Side-chain changes in a nanobody designed against bacterial ATPase P

Target, bacterial ATPase P: MIQLNIPGNADAVIKNVVFDMNGTIAEDGIITDSVVQLLNELSKKVNIYVITSDTFGTASESVKDLIKCKLYIIKGKNSAEKKKDIVYKLGYSETVVIGNGHNDYAMFKQGFIGIGIMGVEGLSLKAALHCDIIIGKIEDAINLLLKPKRLIATLRY

Starting nanobody, numbered sequentially along the chain like the target: QVQLQESGGGLVQPGGSLRLSCSASGSKGVLDLMGWYRQALGKQRELVANIFTSGTINYIDSVKGRFTISRDNAKNMVYLQMNSLKPEDTAVYFCNADESDDTRFDIVYDYWGQGTQVTVSS

Modelled complex:
Amino acid sequence: MIQLNIPGNADAVIKNVVFDMNGTIAEDGIITDSVVQLLNELSKKVNIYVITSDTFGTASESVKDLIKCKLYIIKGKNSAEKKKDIVYKLGYSETVVIGNGHNDYAMFKQGFIGIGIMGVEGLSLKAALHCDIIIGKIEDAINLLLKPKRLIATLRY
Amino acid sequence: QVQLQESGGGLVQPGGSLRLSCSASGSKGVLDLMGWYRQALGKQRELVANIFTSGTINYIDSVKGRFTISRDNAKNMVYLQMNSLKPEDTAVYFCNADESDDTRFDIVYDYWGQGTQVTVSS
């Protein structure tokens, strides 16, 4: 777990991090070695969950044996609500959510901290309205959690 | 495939108590997260409480202090002790479980019971 004592905010314990896959941890179906290494470091501190709207696609197979995480596959309509429901059942007040897509907006509203990734696929404006932090590189977002003084400096009053 | 069987629902007066039980069978992996949802007439299904194999527990605010969730990991059983019941607790209560492999990367599958009716009325 990660302890967050943010001046001007309630103290928090982070137990879970939920990532959207495509456009967030994967670019064009590929997860780089640096992201894999950082995610495996993070997995020693928190439970990592990955949510994808796709089936057993190329990105899922490329991480299958490389990253310690649990994969939720979302099918059908109402993907934004389904992502929110997953965050809710995991313990939303102890969960950081990280994503970029339009269908991430509801989980950003639900999670304790939302981190929007403005990377190669961009960050949806609808999703961005509900984020706490926007970061250009996924590695820097993971390092906010591995080096929580950075995160505290951004969120403090 | 996992099959979930609920029991313990019924009719009770306000202030009364009920204990719901759910047994899981047919698991090939770990039922990492088990819990209870409820759906009142005309409303969306909502989480009530859940519990991880680790013993980590989540409750919705409206049931904290009144409901207690517990599980028996060896038997794949989850229980909901419901005390100080209110008419607002009237709903169909569904058992839910997330199954995953205890490996580095696994797919989570979720399963639902058929539900058991809880009715709180004078």

All structures and effects on binding described here are computational predictions, not measurements.

Trial 1. The change N58T is made in the starting nanobody, which serves as the baseline until a variant improves on it. Binder Asn58, in CDR2, only grazes target Lys89, Leu90 and Gly91. Predicted binding is strongly reduced, and the change is not kept. The variant cannot be placed on the target with confidence, a result that the faint contacts of Asn58 do not explain.

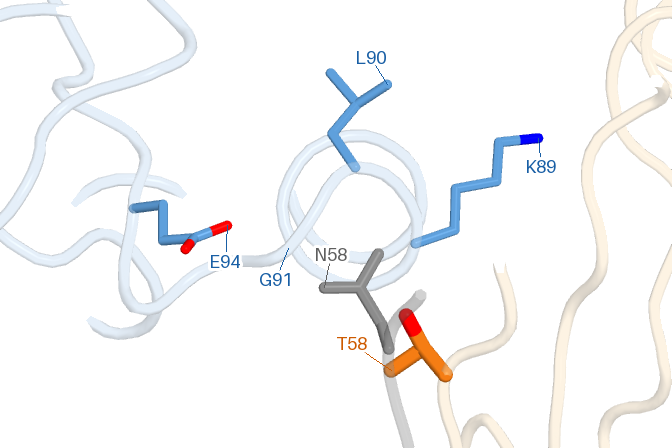
N58T beside target Lys89, Leu90, Gly91 and Glu94; in the close-ups, the old side chain is gray, the new one orange and the target's residues blue. Here and below, any dashes link polar atoms that lie close in one sampled model; the discussion ignores those that don't recur across predictions.

Trial 2. Y109D replaces a CDR3 tyrosine that has no persistent contact with the target. The change is predicted to be neutral, and the baseline stands. Asp109 also makes no lasting contact, although binder Arg104 now packs against target Lys68. Position 109 probably contributes little to the interface.

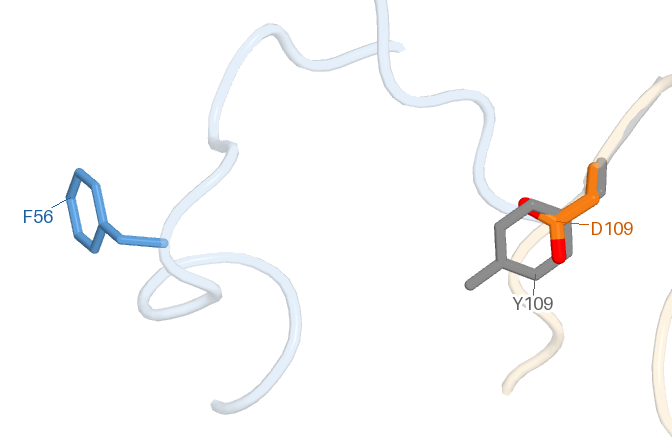
Y109D, shown with target Phe56.

Trial 3. F52L alters a CDR2 phenylalanine that packs against Leu90, in a target helix. The change is predicted to be strongly deleterious and is discarded. No reliable binding pose emerges. Leucine is also hydrophobic, so the contact may depend on the reach and broad, flat face of the aromatic ring.

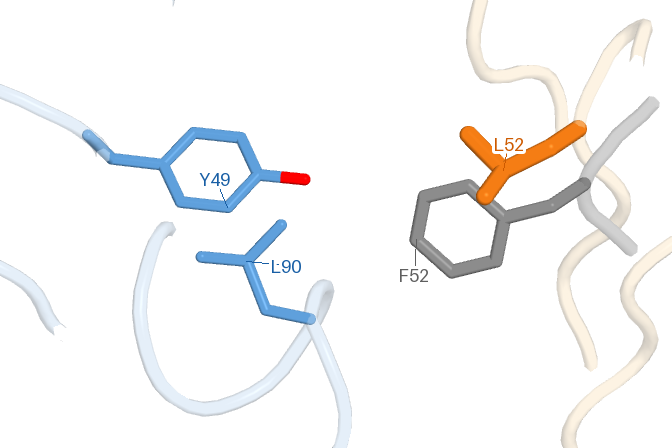
F52L with target Tyr49 and Leu90.

Trial 4. D98I acts on binder Asp98, in CDR3, which hydrogen-bonds to target Tyr72 and forms a salt bridge with target Lys89. Predicted binding falls sharply, so Asp98 stays. The variant's position on the target is uncertain. The carboxylate links a target strand to a target helix, and the likely problem is that a hydrocarbon side chain can supply neither interaction.

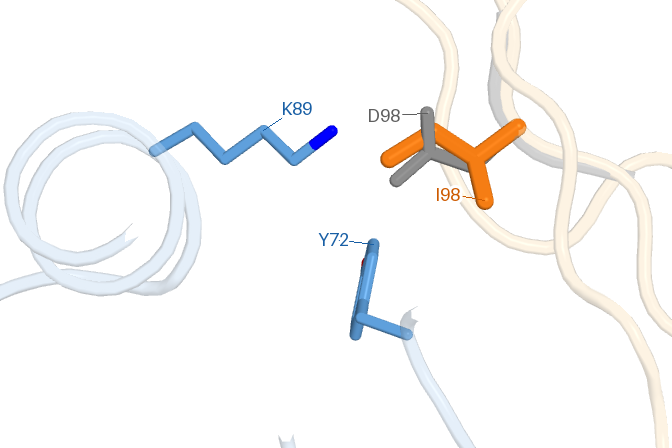
D98I superimposed on the baseline pose, with target Tyr72 and Lys89.

Trial 5. In S100H, histidine replaces a CDR3 serine that hydrogen-bonds to target Lys70. The effect on binding is predicted to be severely deleterious, and the baseline is retained. There is no dependable pose to inspect. The imidazole ring may be too bulky for a place where a short hydroxyl side chain fits beside the lysine.

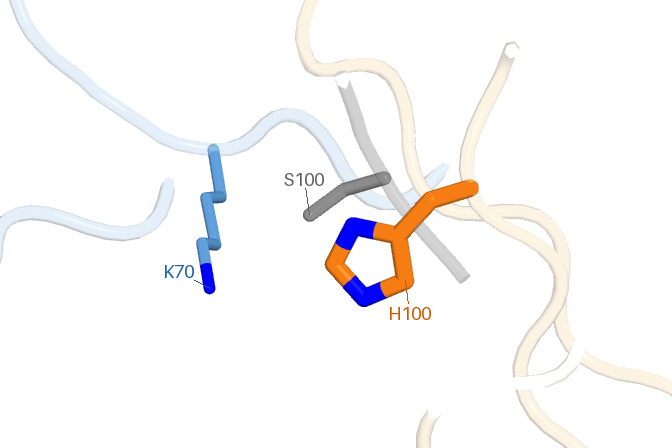
S100H next to target Lys70.

Trial 6. N50Y changes binder Asn50, in CDR2, which hydrogen-bonds to the backbone of target Lys89. Predicted binding is greatly reduced, and the change is dropped. The complex is no longer modelled with confidence. A bond to the backbone requires close approach, and the much longer tyrosine probably cannot put its polar group in the same place without crowding the helix.

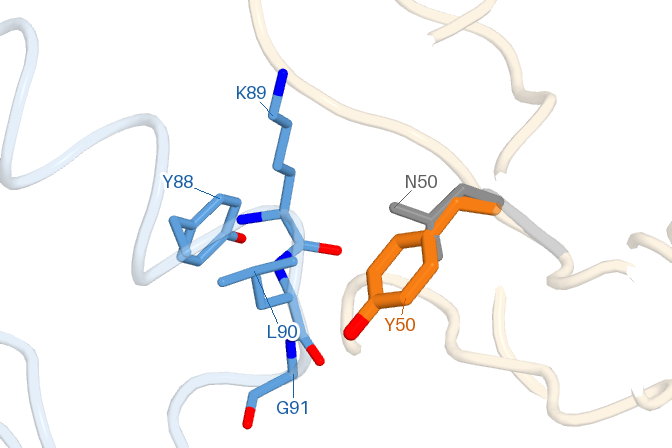
N50Y overlaid on the baseline pose, with target Tyr88, Lys89, Leu90 and Gly91.

Trial 7. R104L alters a CDR3 arginine that hydrogen-bonds to target Asn40 and to the backbone of target Leu66, while its own backbone pairs with that of target Cys69. The change is predicted to be beneficial and enters the baseline. Leu104 keeps the pairing with Cys69 and trades the side-chain hydrogen bonds for packing against target Asp65 and Lys68. Exposed hydrogen bonds compete with water and may have been worth little. Leucine can also lie against the aliphatic part of Lys68 without bringing a like charge near it.

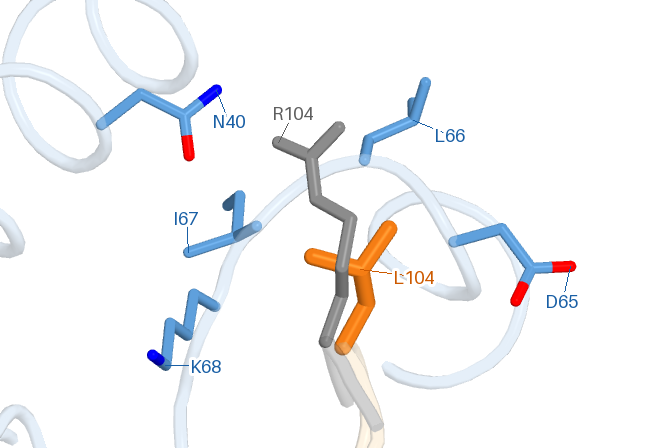
R104L with target Asn40, Asp65, Leu66, Ile67 and Lys68.

Trial 8. F105L is made at the next CDR3 position, where phenylalanine packs against target Ser60, Val63 and Lys64 in a helix and Leu71 in a strand. Predicted binding is reduced, so Phe105 remains. Leu105 still touches Val63 and Leu71 but no longer reaches Ser60 or Lys64. The smaller side chain appears to underfill the space between helix and strand.

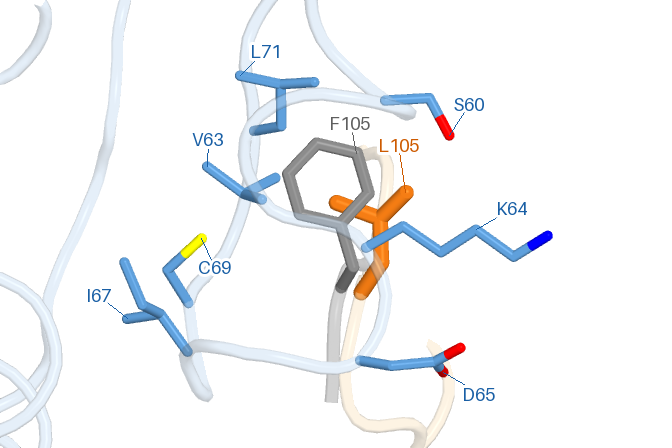
F105L among target Ser60, Val63, Lys64, Asp65, Ile67, Cys69 and Leu71.

Trial 9. N58Y places tyrosine at the CDR2 position where asparagine lightly brushes target Lys89, Leu90 and Gly91. The change is predicted to be highly deleterious and is not adopted. Tyr58 packs against Leu90 and Gly91 and hydrogen-bonds to target Glu94, while binder Ile107 loses its packing on target Ile73. The ring may shift the nanobody at the expense of the CDR3 fit, but the contacts alone do not account for so large a drop.

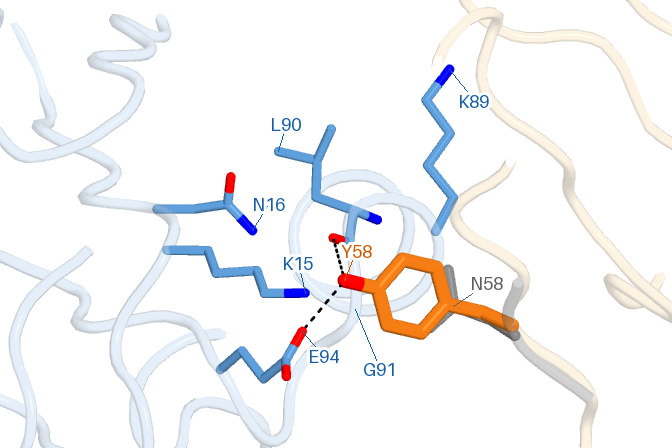
N58Y with target Lys15, Asn16, Lys89, Leu90, Gly91 and Glu94.

Trial 10. D32Q exchanges a CDR1 aspartate, which forms a salt bridge with target Lys70, for glutamine. A large reduction in binding is predicted, and the baseline is unaltered. Gln32 hydrogen-bonds to Lys70 and packs against it, and binder Leu104 gains contact with target Ile67. These additions apparently fail to make up for the lost charge pair.

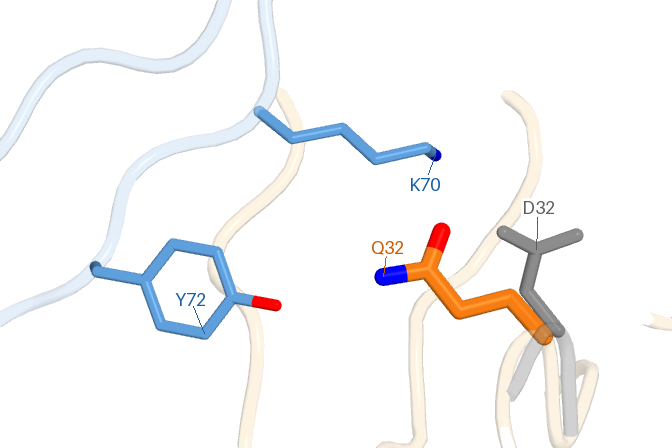
D32Q beside target Lys70 and Tyr72.

Trial 11. N58L puts leucine in place of binder Asn58, with its marginal contacts to target Lys89, Leu90 and Gly91. Predicted binding is much reduced, and the change is set aside. No well-defined pose is obtained. Since threonine, tyrosine and leucine all fare badly, asparagine may help to shape the binder near CDR2, although its target contacts give no evidence of this.

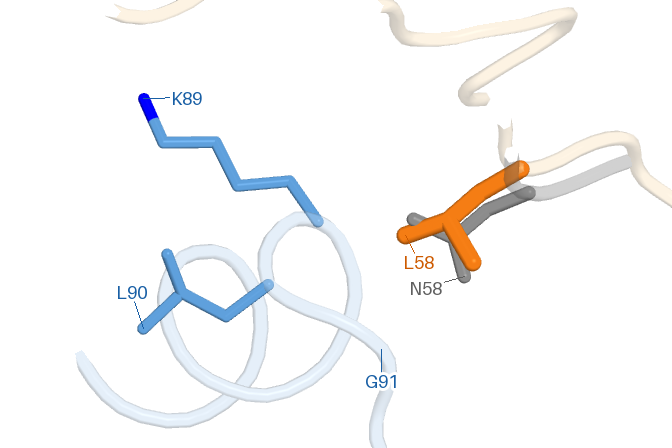
N58L with target Lys89, Leu90 and Gly91.

Trial 12. V30T adds a hydroxyl at a CDR1 position where valine has no consistent contact with the target. The change is predicted to be deleterious, and Val30 is kept. Thr30 makes no steady contact either, but binder Leu104 loses its backbone hydrogen bond with target Cys69, and binder Ile107 no longer packs on target Leu71. The effect seems indirect, perhaps because the nonpolar valine helps to hold the binding loops in position.

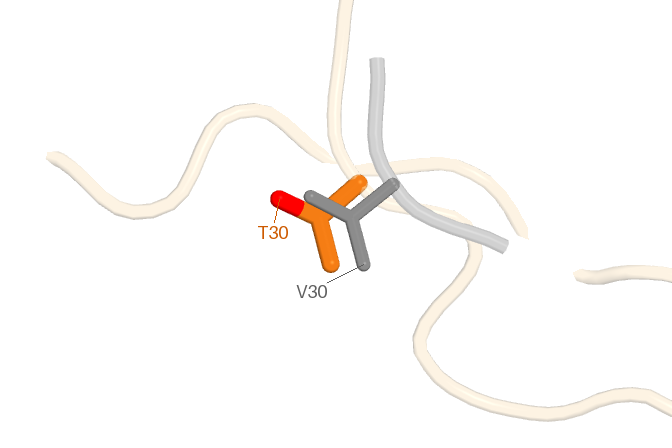
V30T, with no target residue near enough to be drawn.

Trial 13. D32S substitutes serine for the CDR1 aspartate that pairs with target Lys70. Predicted binding drops steeply, and the change is not carried forward. The variant has no trustworthy pose. Serine gives up the salt bridge and is probably too small to offer packing in return.

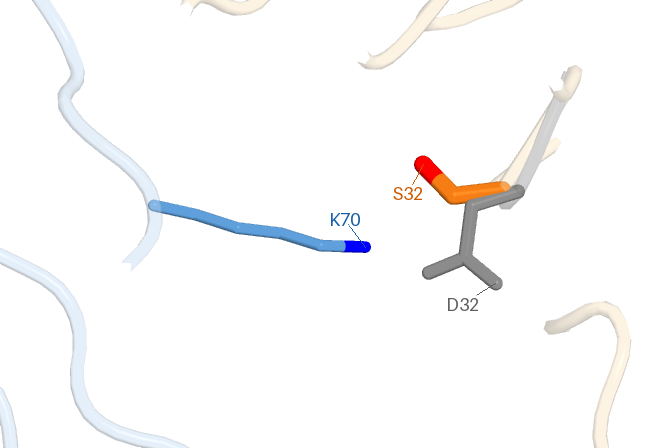
D32S laid onto the baseline pose, with target Lys70.

Trial 14. V108Y enlarges a CDR3 valine that packs against target Lys70 and Tyr72 and shares a backbone hydrogen bond with target Leu71. This change is predicted to be strongly deleterious, leaving the baseline as it is. The binding mode becomes uncertain. Valine is compact and suits an extended backbone, whereas tyrosine may crowd Lys70 and Tyr72 and push the paired chains apart.

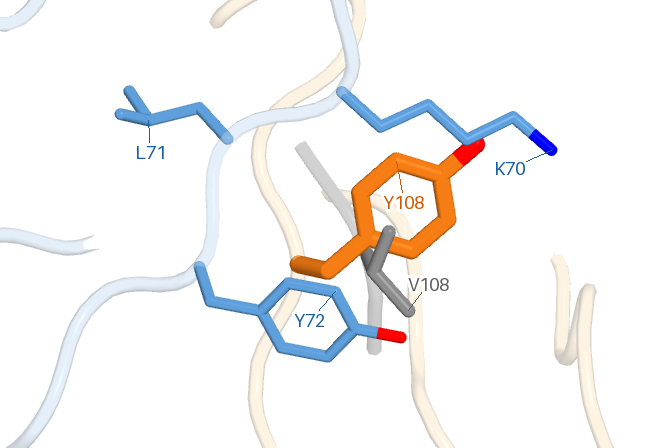
V108Y with target Lys70, Leu71 and Tyr72.

Trial 15. D106S alters a CDR3 aspartate that packs against target Lys70 and forms backbone hydrogen bonds with target Cys69 and Leu71. Predicted binding is improved, and Ser106 joins Leu104 in the baseline. The backbone bonds persist, while the packing on Lys70 disappears. No new contact explains the gain. Serine may suit the extended pairing better, as aspartate is poorly disposed to form strands and was making no salt bridge here.

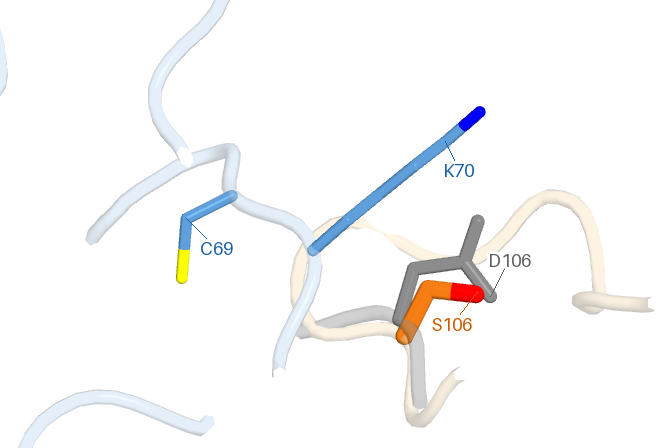
D106S next to target Cys69 and Lys70.

Trial 16. D32F introduces phenylalanine at the CDR1 position where aspartate forms a salt bridge with target Lys70. The change is predicted to be beneficial and is added to the baseline. Phe32 packs against target Tyr49 and Lys70. Elsewhere, binder Ser100 gains packing on Lys70 and binder Val108 on target Leu71, while binder Ile107 loses its contact with Leu71. The ring probably covers enough of the tyrosine and the lysine's aliphatic chain to outweigh the salt bridge, which glutamine and serine could not do.

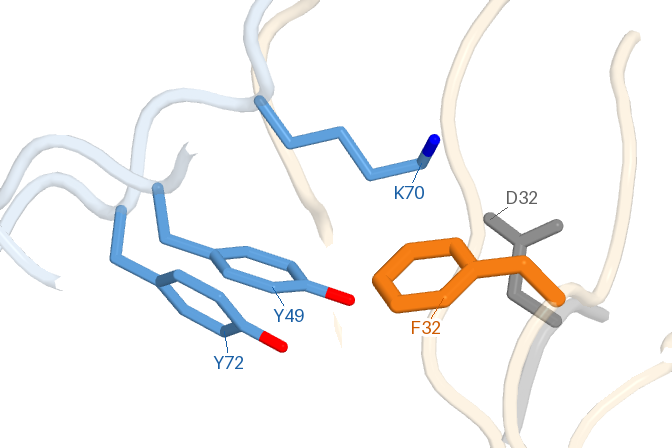
D32F with target Tyr49, Lys70 and Tyr72.

Trial 17. D110E lengthens a CDR3 aspartate that has no stable contact with the target. Predicted binding is essentially unchanged, and the baseline keeps Asp110. Glu110 reaches target Lys89 and forms a salt bridge. Because this lysine already pairs with binder Asp98, a further acidic partner may add little.

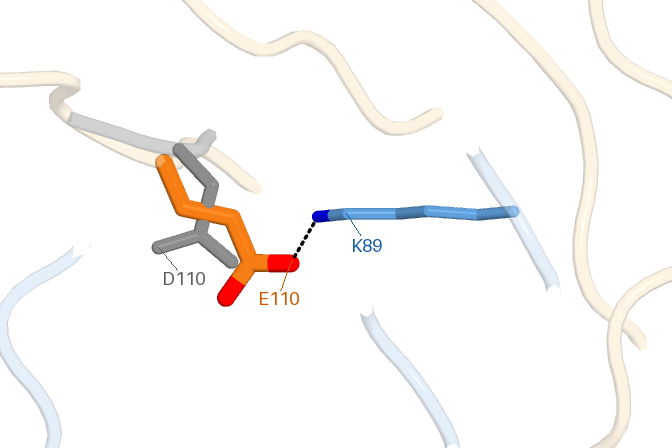
D110E beside target Lys89.

Trial 18. D98G removes the side chain of binder Asp98, which hydrogen-bonds to target Tyr72 and forms a salt bridge with target Lys89. Predicted binding is severely reduced, and the change is rejected. The variant cannot be positioned reliably. Glycine may also loosen CDR3, but the similar result with isoleucine points to loss of the carboxylate as the shared cause.

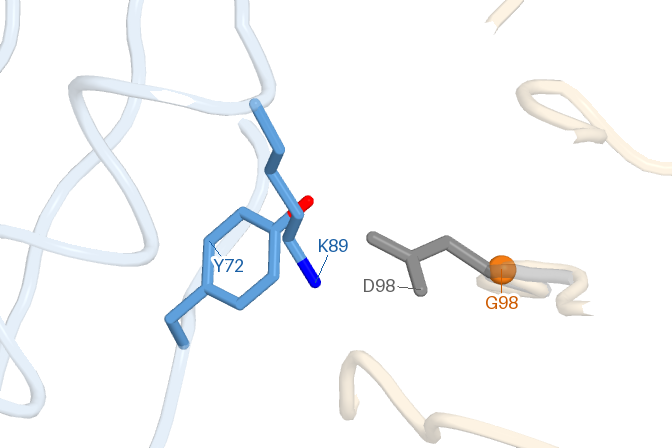
D98G superimposed on the baseline pose, with target Tyr72 and Lys89.

The best design overall is the baseline reached in trial 16, carrying D32F, R104L and D106S. Its predicted binding is greatly improved over that of the starting nanobody, and its interface is modelled with confidence.

Final nanobody: QVQLQESGGGLVQPGGSLRLSCSASGSKGVLFLMGWYRQALGKQRELVANIFTSGTINYIDSVKGRFTISRDNAKNMVYLQMNSLKPEDTAVYFCNADESDDTLFSIVYDYWGQGTQVTVSS

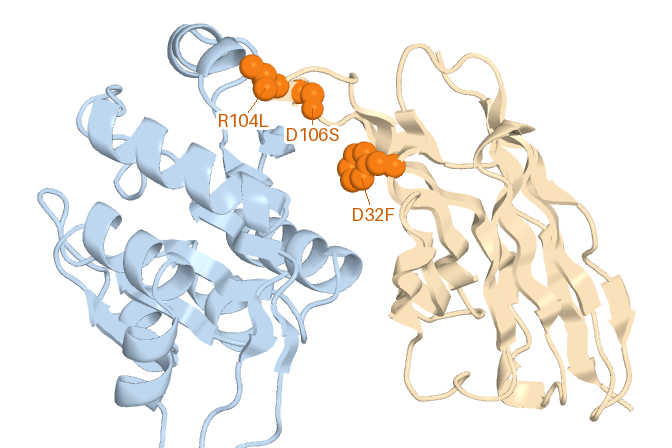
The whole final complex, with the target in pale blue, the binder in pale orange and the side chains that differ from the start as orange spheres.

The predictions favor a binder whose CDR3 runs along the target strand from Cys69 to Ile73, with binder positions 104, 106 and 108 pairing backbone to backbone with target Cys69 and Leu71. Along this stretch they favor leucine over arginine at 104, serine over aspartate at 106, and a compact valine at 108. Binder Phe105 fills the space between the strand and the helix bearing Ser60, Val63 and Lys64, and binder Ile107, which was not varied, packs on target Phe56 and Ile73. Around target Lys70, the preferred arrangement is an aromatic ring at binder position 32, reaching to target Tyr49, with a small serine at position 100.

At the target helix from Tyr88 to Leu90, the predictions favor a carboxylate at binder position 98 to link Tyr72 and Lys89, a short amide at 50 to meet the Lys89 backbone, and phenylalanine at 52 against Leu90. Binder Leu33 and framework Leu47, neither of them varied, add packing on Lys89 and Tyr88, respectively.

The predictions disfavor shrinking binder Phe52 or Phe105 to leucine, putting bulky rings at 50, 100 or 108, removing the carboxylate at 98, and placing neutral polar residues at 32. Binder Val30 and Asn58 are best left in place despite touching the target little or not at all. Extra polar contacts are not enough in themselves: the salt bridge from position 110 brings no predicted gain, and the hydrogen bond from Tyr58 comes with a large predicted loss.